Interviewer: The target is peptide methionine sulfoxide reductase from Croceibacter: MQLKQLIDSIPKGFSKTVYKSQTYSLIKTTYNTGDSIKIFAEELGGTDVISANIYSLNSNYILKPCEMPKQKVLNFLNHKQDF

The starting design is an antibody Fv: VH: EVQLVESGGGLVQPGGSLRLSCAASGFTDGLPEMNWVRQAPGKGLEWVGEIFKFPDDGTTHYAESVKGRFTISRDDSKNSLYLQMNSLKTEDTAVYYCARMIGTVGVTDPELLDEDPWGQGTTVTVSS VL: DIVMTQTPLSLSVTPGQPASISCKSSQSVEAEDGTIFLNWVLQKPGQSPQRLIYEGSNRLSGVPDRFSGSGSGTDFTLKISRVEAEDVGVYYCMQDDYPITFGQGTKLEIK

Predicted starting complex, target first:
Amino acid sequence: MQLKQLIDSIPKGFSKTVYKSQTYSLIKTTYNTGDSIKIFAEELGGTDVISANIYSLNSNYILKPCEMPKQKVLNFLNHKQDF
Amino acid sequence: EVQLVESGGGLVQPGGSLRLSCAASGFTDGLPEMNWVRQAPGKGLEWVGEIFKFPDDGTTHYAESVKGRFTISRDDSKNSLYLQMNSLKTEDTAVYYCARMIGTVGVTDPELLDEDPWGQGTTVTVSS
Amino acid sequence: DIVMTQTPLSLSVTPGQPASISCKSSQSVEAEDGTIFLNWVLQKPGQSPQRLIYEGSNRLSGVPDRFSGSGSGTDFTLKISRVEAEDVGVYYCMQDDYPITFGQGTKLEIK
Repeated sequence: MQLKQLIDSIPKGFSKTVYKSQTYSLIKTTYNTGDSIKIFAEELGGTDVISANIYSLNSNYILKPCEMPKQKVLNFLNHKQDF
Repeated sequence: EVQLVESGGGLVQPGGSLRLSCAASGFTDGLPEMNWVRQAPGKGLEWVGEIFKFPDDGTTHYAESVKGRFTISRDDSKNSLYLQMNSLKTEDTAVYYCARMIGTVGVTDPELLDEDPWGQGTTVTVSS
Repeated sequence: DIVMTQTPLSLSVTPGQPASISCKSSQSVEAEDGTIFLNWVLQKPGQSPQRLIYEGSNRLSGVPDRFSGSGSGTDFTLKISRVEAEDVGVYYCMQDDYPITFGQGTKLEIK
């Protein structure tokens, strides 16, 4: 699934999702009239964190994780299961 | 025509400080991400750090070798990127490049990457 | 940090002959969805570096089609089908996952 579709499927603001059988809080924040996006997810009852910036250039979304591997963020986005 | 021009290099003693500038022109995308890369004499390329425009006007990440000593900042009103280098060591001697180095995850239009410029570099020499 | 290892470190080629450069990473630079974080960068003598290939195999605009990238996972190759004098310089593989790391470089010379 393309990155744009994965990000656009997340509602703005707070939501919950399931990843690797754990519940995560998930916050999507938008900036600059939607051209920049922050994704922040936190494992409830655990210590795992997913944090990434996404920005739009000519309708392309570009993923920039916050001090963590792109693979980690992509795995979360591709494998989370929404309620 | 897109351009990146570094300046501010020079000779400095160990323990000293130096501030590099990178002036950007011809870009229309607001420069959401910019990078510093260095090359020691006769050696390969080493990534120094990056700065994003959002969410907080300059989220930064650094290579371990410079973390705590170097600070990247930006001034969007001047389309400029800065590298503040403190507690300099002889190992920091290098040509310093600023580079766009746009990430490619999610890109569906390859023309976005047609110009992926690096500046000409500015030389920093840390020597007694 | 992901260590990028290039072989050979030096390559001397007769004009018109092919060249091949290998890059191996200490861990996968390919995500589960097939996204590849492997790039090839060329630094010509006296010049700034320039990116040639992104996502393992895609050429940037203006890069001649005699350059091709291939590979997956931890093993990647840059090939030049017919080396020309303008191709001399140092070739780096670079992975742009976090933190960004470069290979040692491969110096390409003309015999």

How does it sit?

Designer: The structures and binding effects here all come from prediction, so they are plausible estimates, not measurements. H: and L: mark the binder's heavy and light chains, each numbered sequentially; unprefixed residues are the target's. The heavy loops cover Tyr31, Tyr55, Leu57, Asn60 and Lys64. The light loops meet Glu67 through Pro69 and the helix from Lys70 to His79.

Interviewer: Take aspartate in place of H:Gly103, with isoleucine in place of L:Val29. Enhancing, neutral or detrimental?

Designer: Strongly enhancing, by prediction, so this becomes the baseline. The glycine in CDR-H3 only grazes the target, whereas H:Asp103 rests against Ile62 and forms salt bridges with Lys64 and Lys70. L:Ile29, like the valine, just brushes Gln71. An acid between two lysines probably explains the gain, though neither edit is isolated.

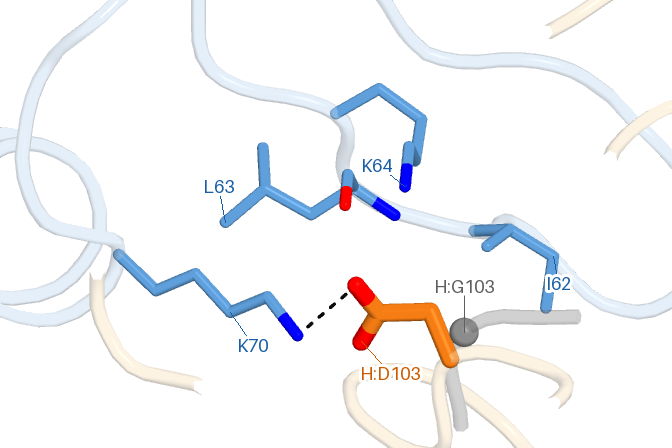
Aspartate in place of H:Gly103 near Ile62, Lys64 and Lys70, with the old side chain gray, the new orange and target residues blue. These views use one predicted model apiece and draw its polar contacts as dashes; the text counts only contacts that most of the models share.

Interviewer: Tell me whether threonine in place of H:Phe54, with asparagine in place of L:Ser28, affects binding.

Designer: It seems to: predicted binding weakens sharply. In the baseline, H:Phe54 lies against Ser36 and Tyr55, and L:Ser28 has a backbone hydrogen bond to Gln71. The candidate cannot be placed reliably, so blaming the lost ring is only a guess.

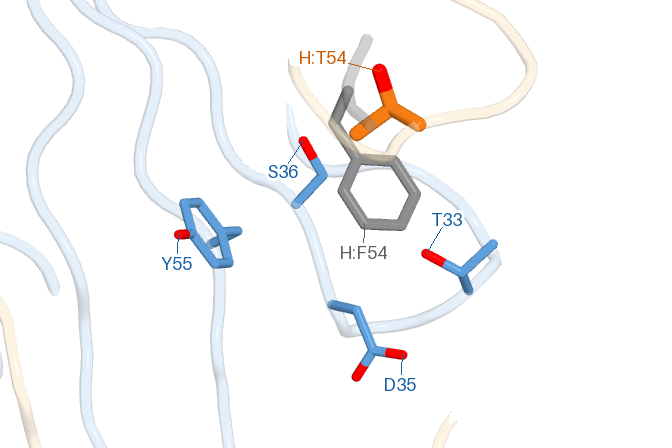
Threonine in place of H:Phe54, overlaid on the earlier pose near Ser36 and Tyr55.

Interviewer: I only have budget for improvements. Does aspartate in place of H:Glu33, with leucine in place of L:Ala31, qualify?

Designer: It doesn't; expected binding goes far down. H:Glu33 hydrogen-bonds to Tyr55 and pairs with Lys64, while L:Ala31 fits against Gln71 and Leu74. A shorter acid might sit badly, or leucine might crowd the helix, but no trustworthy pose emerges to distinguish these.

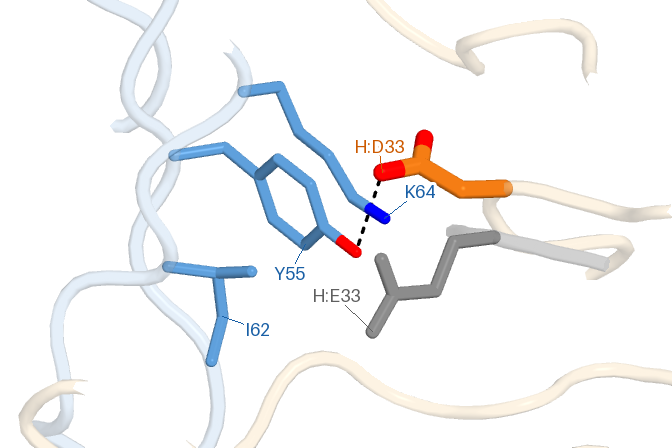
Aspartate in place of H:Glu33, beside Tyr55, Ile62 and Lys64.

Interviewer: Does leucine in place of L:Tyr98 improve complementarity?

Designer: No, modelled binding worsens greatly. The CDR-L3 tyrosine lies along Glu67 and Met68, while leucine scarcely reaches Met68. Tyr55 also loses its contact with H:Pro32 and its hydrogen bond to H:Glu33. The broad ring may therefore help seat both chains.

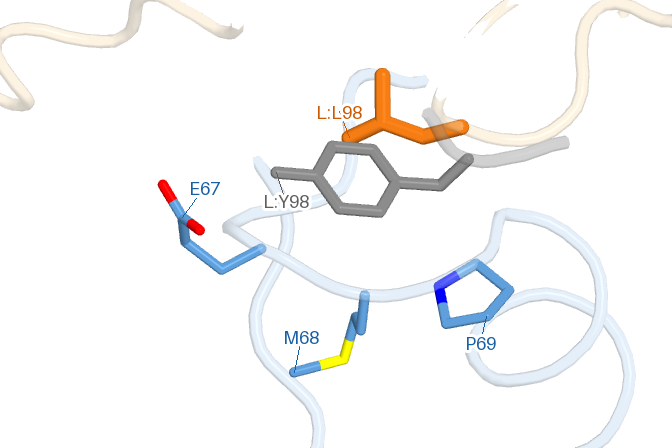
Leucine in place of L:Tyr98, beside Glu67, Met68 and Pro69.

Interviewer: Is the candidate with leucine in place of H:Thr59 a stronger binder than the baseline?

Designer: No, it is predicted to be about equivalent. Threonine skims Asn53, and leucine skims Asn53 and Cys66, apparently burying too little to matter. The threonine stays.

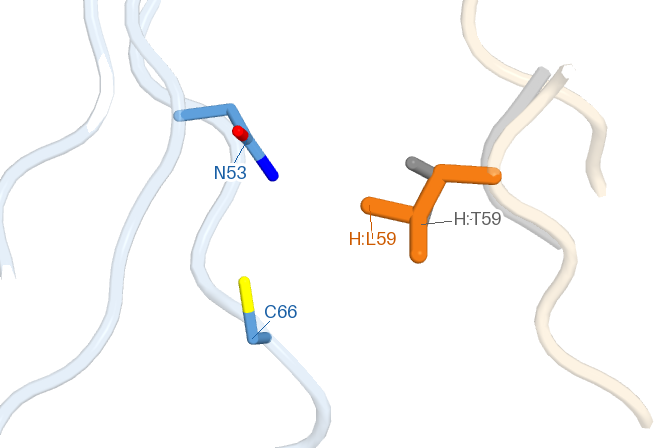
Leucine in place of H:Thr59, near Asn53 and Cys66.

Interviewer: How would you classify histidine in place of H:Pro55?

Designer: As enhancing predicted affinity, and it joins the baseline. Both residues lean on Tyr31, but the neighbouring H:Phe54 now gains contacts with Tyr31, Ile37 and Lys38. Proline restricts the backbone, so removing it may let CDR-H2 settle that ring more fully.

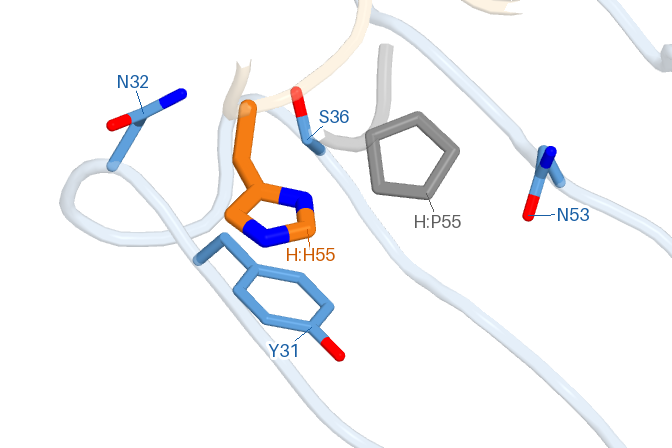
Histidine in place of H:Pro55, near Tyr31, Asn32 and Ser36.

Interviewer: Does methionine in place of H:His55, with tyrosine in place of L:Asp97, affect binding?

Designer: It appears to: computed binding is much weaker, with no dependable pose. In the baseline, H:His55 touches Tyr31, and L:Asp97 hydrogen-bonds to the backbone of Lys70 and Gln71. A small acid suits the exposed amides at a helix's start, and tyrosine probably cannot substitute, though the methionine could contribute too.

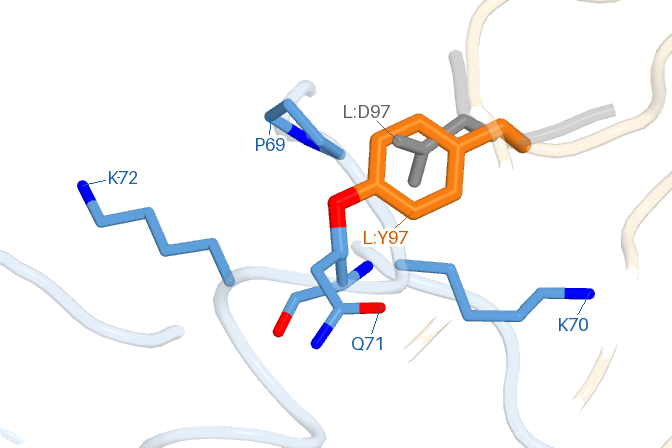
Tyrosine in place of L:Asp97, beside Pro69, Lys70 and Gln71.

Interviewer: Does arginine in place of H:Glu50, with glutamine in place of L:Thr35, earn a share of my budget?

Designer: It doesn't; predicted binding falls steeply. H:Glu50 forms a salt bridge with Lys64, and L:Thr35 rests on Leu74. Where the replacements sit is uncertain. Turning a lysine's acidic partner positive is a plausible cause, but I cannot separate it from the longer glutamine.

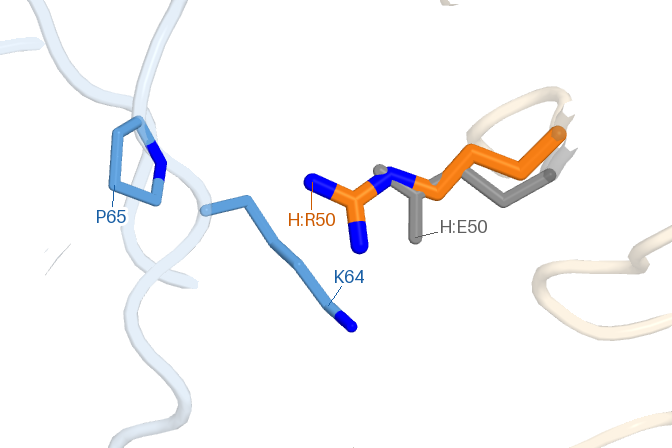
Arginine in place of H:Glu50, near Lys64 and Pro65.

Interviewer: Does leucine in place of L:Pro99, with arginine in place of L:Ile100, improve the fit?

Designer: Yes, modelled binding improves, and both edits enter the baseline. Neither old residue contacts the target consistently, nor does the leucine, and L:Arg100 puts a positive charge near Lys64, normally a liability. L:Tyr98 picks up Pro69 as L:Asp97 lets it go, and L:Asp96 loses its salt bridge to Lys70. These contacts don't explain the gain.

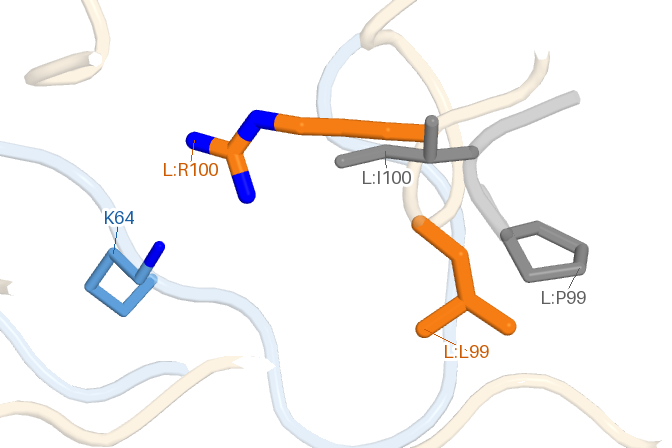
Arginine in place of L:Ile100 and leucine in place of L:Pro99, with Lys64.

Interviewer: Is binding stronger with leucine in place of H:His55 and tyrosine in place of H:Thr108?

Designer: No, expected binding is about level, so neither is kept. Leucine still meets Tyr31. Tyrosine retains threonine's contact with Gln2 and backbone hydrogen bond to Asn60, but drops the side-chain bond to Asn60, which seems dispensable here.

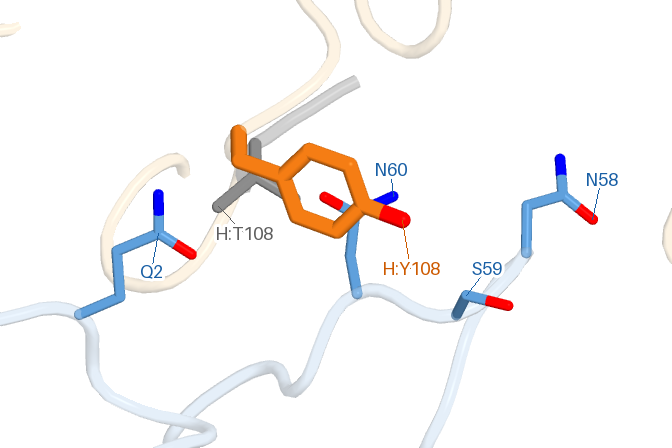
Tyrosine in place of H:Thr108, near Gln2 and Asn60.

Interviewer: Is tyrosine in place of H:Val107 enhancing, neutral or detrimental?

Designer: Neutral in the prediction, so the baseline stands. Valine lightly brushes Asn60, Tyr61 and Ile62, whereas tyrosine lies against Gln2. Contacts appear elsewhere, including H:Val105 with Leu3, but H:Thr108 loses its hydrogen bonds to Asn60. The gains and losses may cancel.

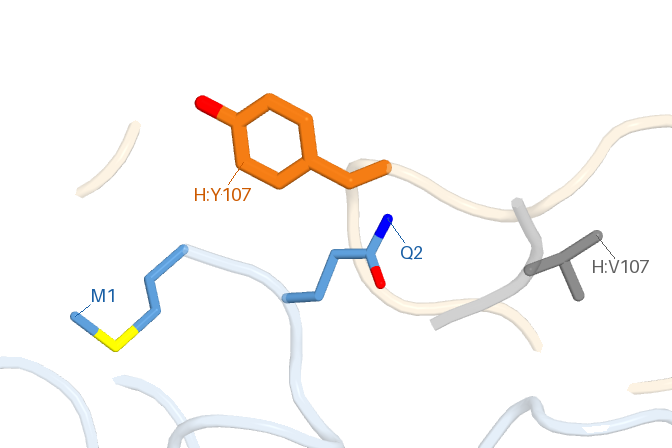
Tyrosine in place of H:Val107 near Met1 and Gln2, with the old binder overlaid on the new pose.

Interviewer: Tell me whether tyrosine in place of H:His55 changes binding.

Designer: It doesn't appear to; computed binding is much the same, and histidine stays. Either ring rests on Tyr31, so the larger one seems to add nothing useful.

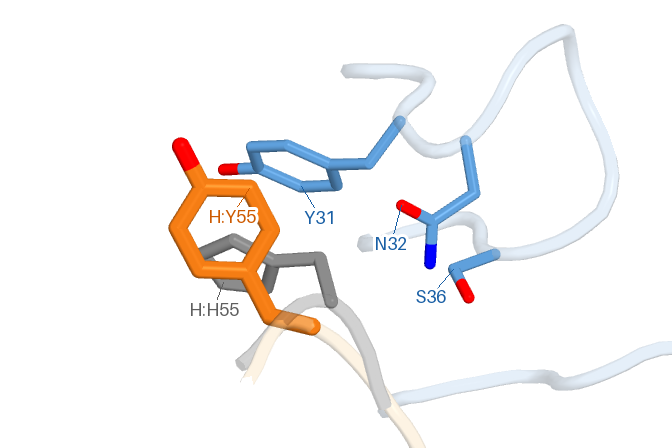
Tyrosine in place of H:His55, beside Tyr31, Asn32 and Ser36.

Interviewer: Does glycine in place of H:His55 qualify for my budget?

Designer: It doesn't; predicted binding is flat. Glycine gives up Tyr31 and makes a backbone hydrogen bond to Ser36, while H:Phe54 loses one to Asn32. Since even glycine serves, the earlier gain here probably comes from removing proline.

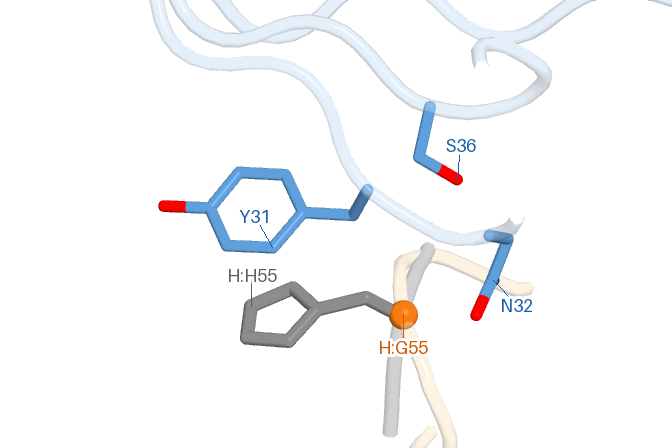
Glycine in place of H:His55, beside Tyr31, Asn32 and Ser36.

Interviewer: Does tyrosine in place of H:Glu33 improve complementarity?

Designer: No, modelled binding is essentially unchanged, and glutamate stays. Tyrosine loses the bonds to Tyr55 and Lys64 and finds no lasting contact, while L:Asp96 regains its salt bridge with Lys70. Other acids may suffice for Lys64. This also cautions against blaming the earlier aspartate and leucine candidate's decline simply on losing H:Glu33.

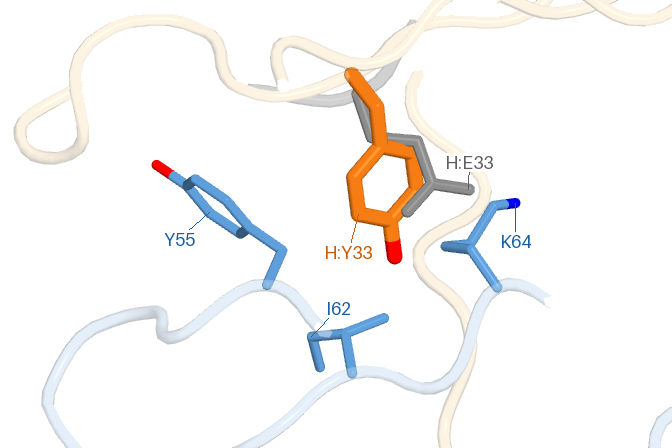
Tyrosine in place of H:Glu33, near Tyr55, Ile62 and Lys64.

Interviewer: With threonine in place of H:Phe54 and leucine in place of H:His55, is the candidate stronger than the baseline?

Designer: No, it is predicted to be weaker. Phenylalanine spans Tyr31, Ser36, Ile37, Lys38 and Asn53, while threonine hardly reaches Asn32. Leucine keeps Tyr31 and adds Asn32. Because that leucine is tolerated in another pairing, the missing ring is the likelier cause.

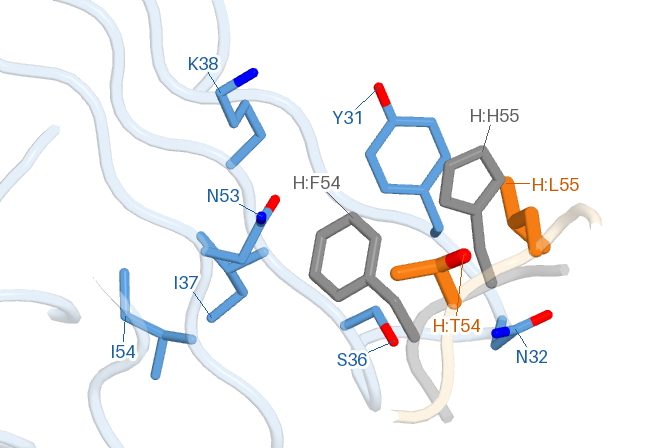
Threonine in place of H:Phe54 and leucine in place of H:His55, near Tyr31, Asn32, Ser36, Lys38 and Asn53.

Interviewer: Classify glutamate in place of H:Phe52, with serine in place of H:Val107.

Designer: Severely detrimental to predicted affinity. H:Phe52 lies against Asn53, Tyr55 and Lys64, whereas H:Val107 makes only glancing contact. The candidate has no convincing placement, but I suspect an acid cannot replace that aromatic surface, even beside a lysine. The serine may share responsibility.

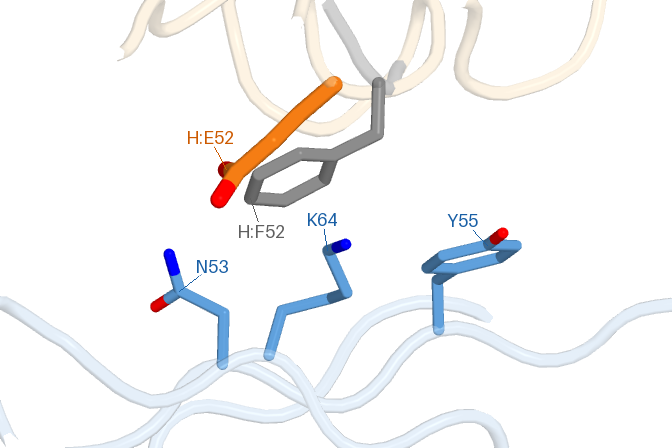
Glutamate in place of H:Phe52, overlaid on the earlier pose near Asn53, Tyr55 and Lys64.

Interviewer: Which design comes out best overall?

Designer: The one carrying H:His55, H:Asp103, L:Ile29, L:Leu99 and L:Arg100. It has a confidently modelled interface and is predicted to bind far better than the start: VH: EVQLVESGGGLVQPGGSLRLSCAASGFTDGLPEMNWVRQAPGKGLEWVGEIFKFHDDGTTHYAESVKGRFTISRDDSKNSLYLQMNSLKTEDTAVYYCARMIDTVGVTDPELLDEDPWGQGTTVTVSS VL: DIVMTQTPLSLSVTPGQPASISCKSSQSIEAEDGTIFLNWVLQKPGQSPQRLIYEGSNRLSGVPDRFSGSGSGTDFTLKISRVEAEDVGVYYCMQDDYLRTFGQGTKLEIK

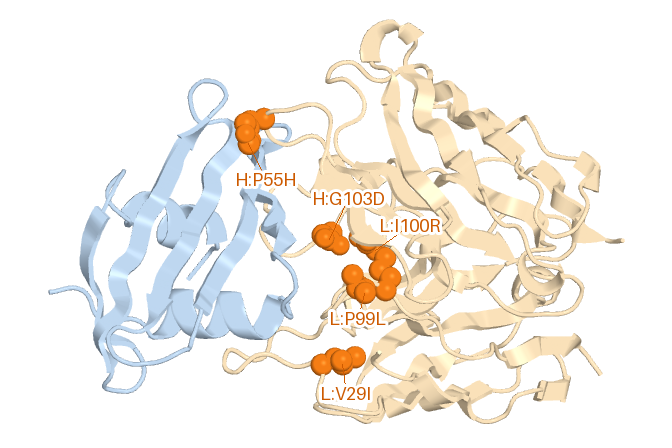
The whole final complex, with the target pale blue, the binder pale orange and side chains that differ from the start as orange spheres.

Interviewer: What does this target want from a binder?

Designer: The predictions favor acids facing its lysines: H:Asp103 between Lys64 and Lys70, H:Glu50 beside Lys64, and L:Asp97 against the backbone of Lys70 and Gln71. They also favor aromatic rings, with H:Phe52 and H:Phe54 on the strands and L:Tyr98 over Glu67 and Met68. Of these, only L:Tyr98 is tested alone; the rest are inferred from paired edits.

At H:His55, varied side chains serve, but proline is less favored. L:Leu99 and L:Arg100 are favored together, for unclear reasons. Extra bulk at H:Thr59, H:Val107 or H:Thr108 brings no expected gain, and H:Glu33 can give way to tyrosine despite its salt bridge. Above all, the predictions argue against stripping away those aromatic rings, reversing the charge of H:Glu50 or putting a bulky residue at L:Asp97.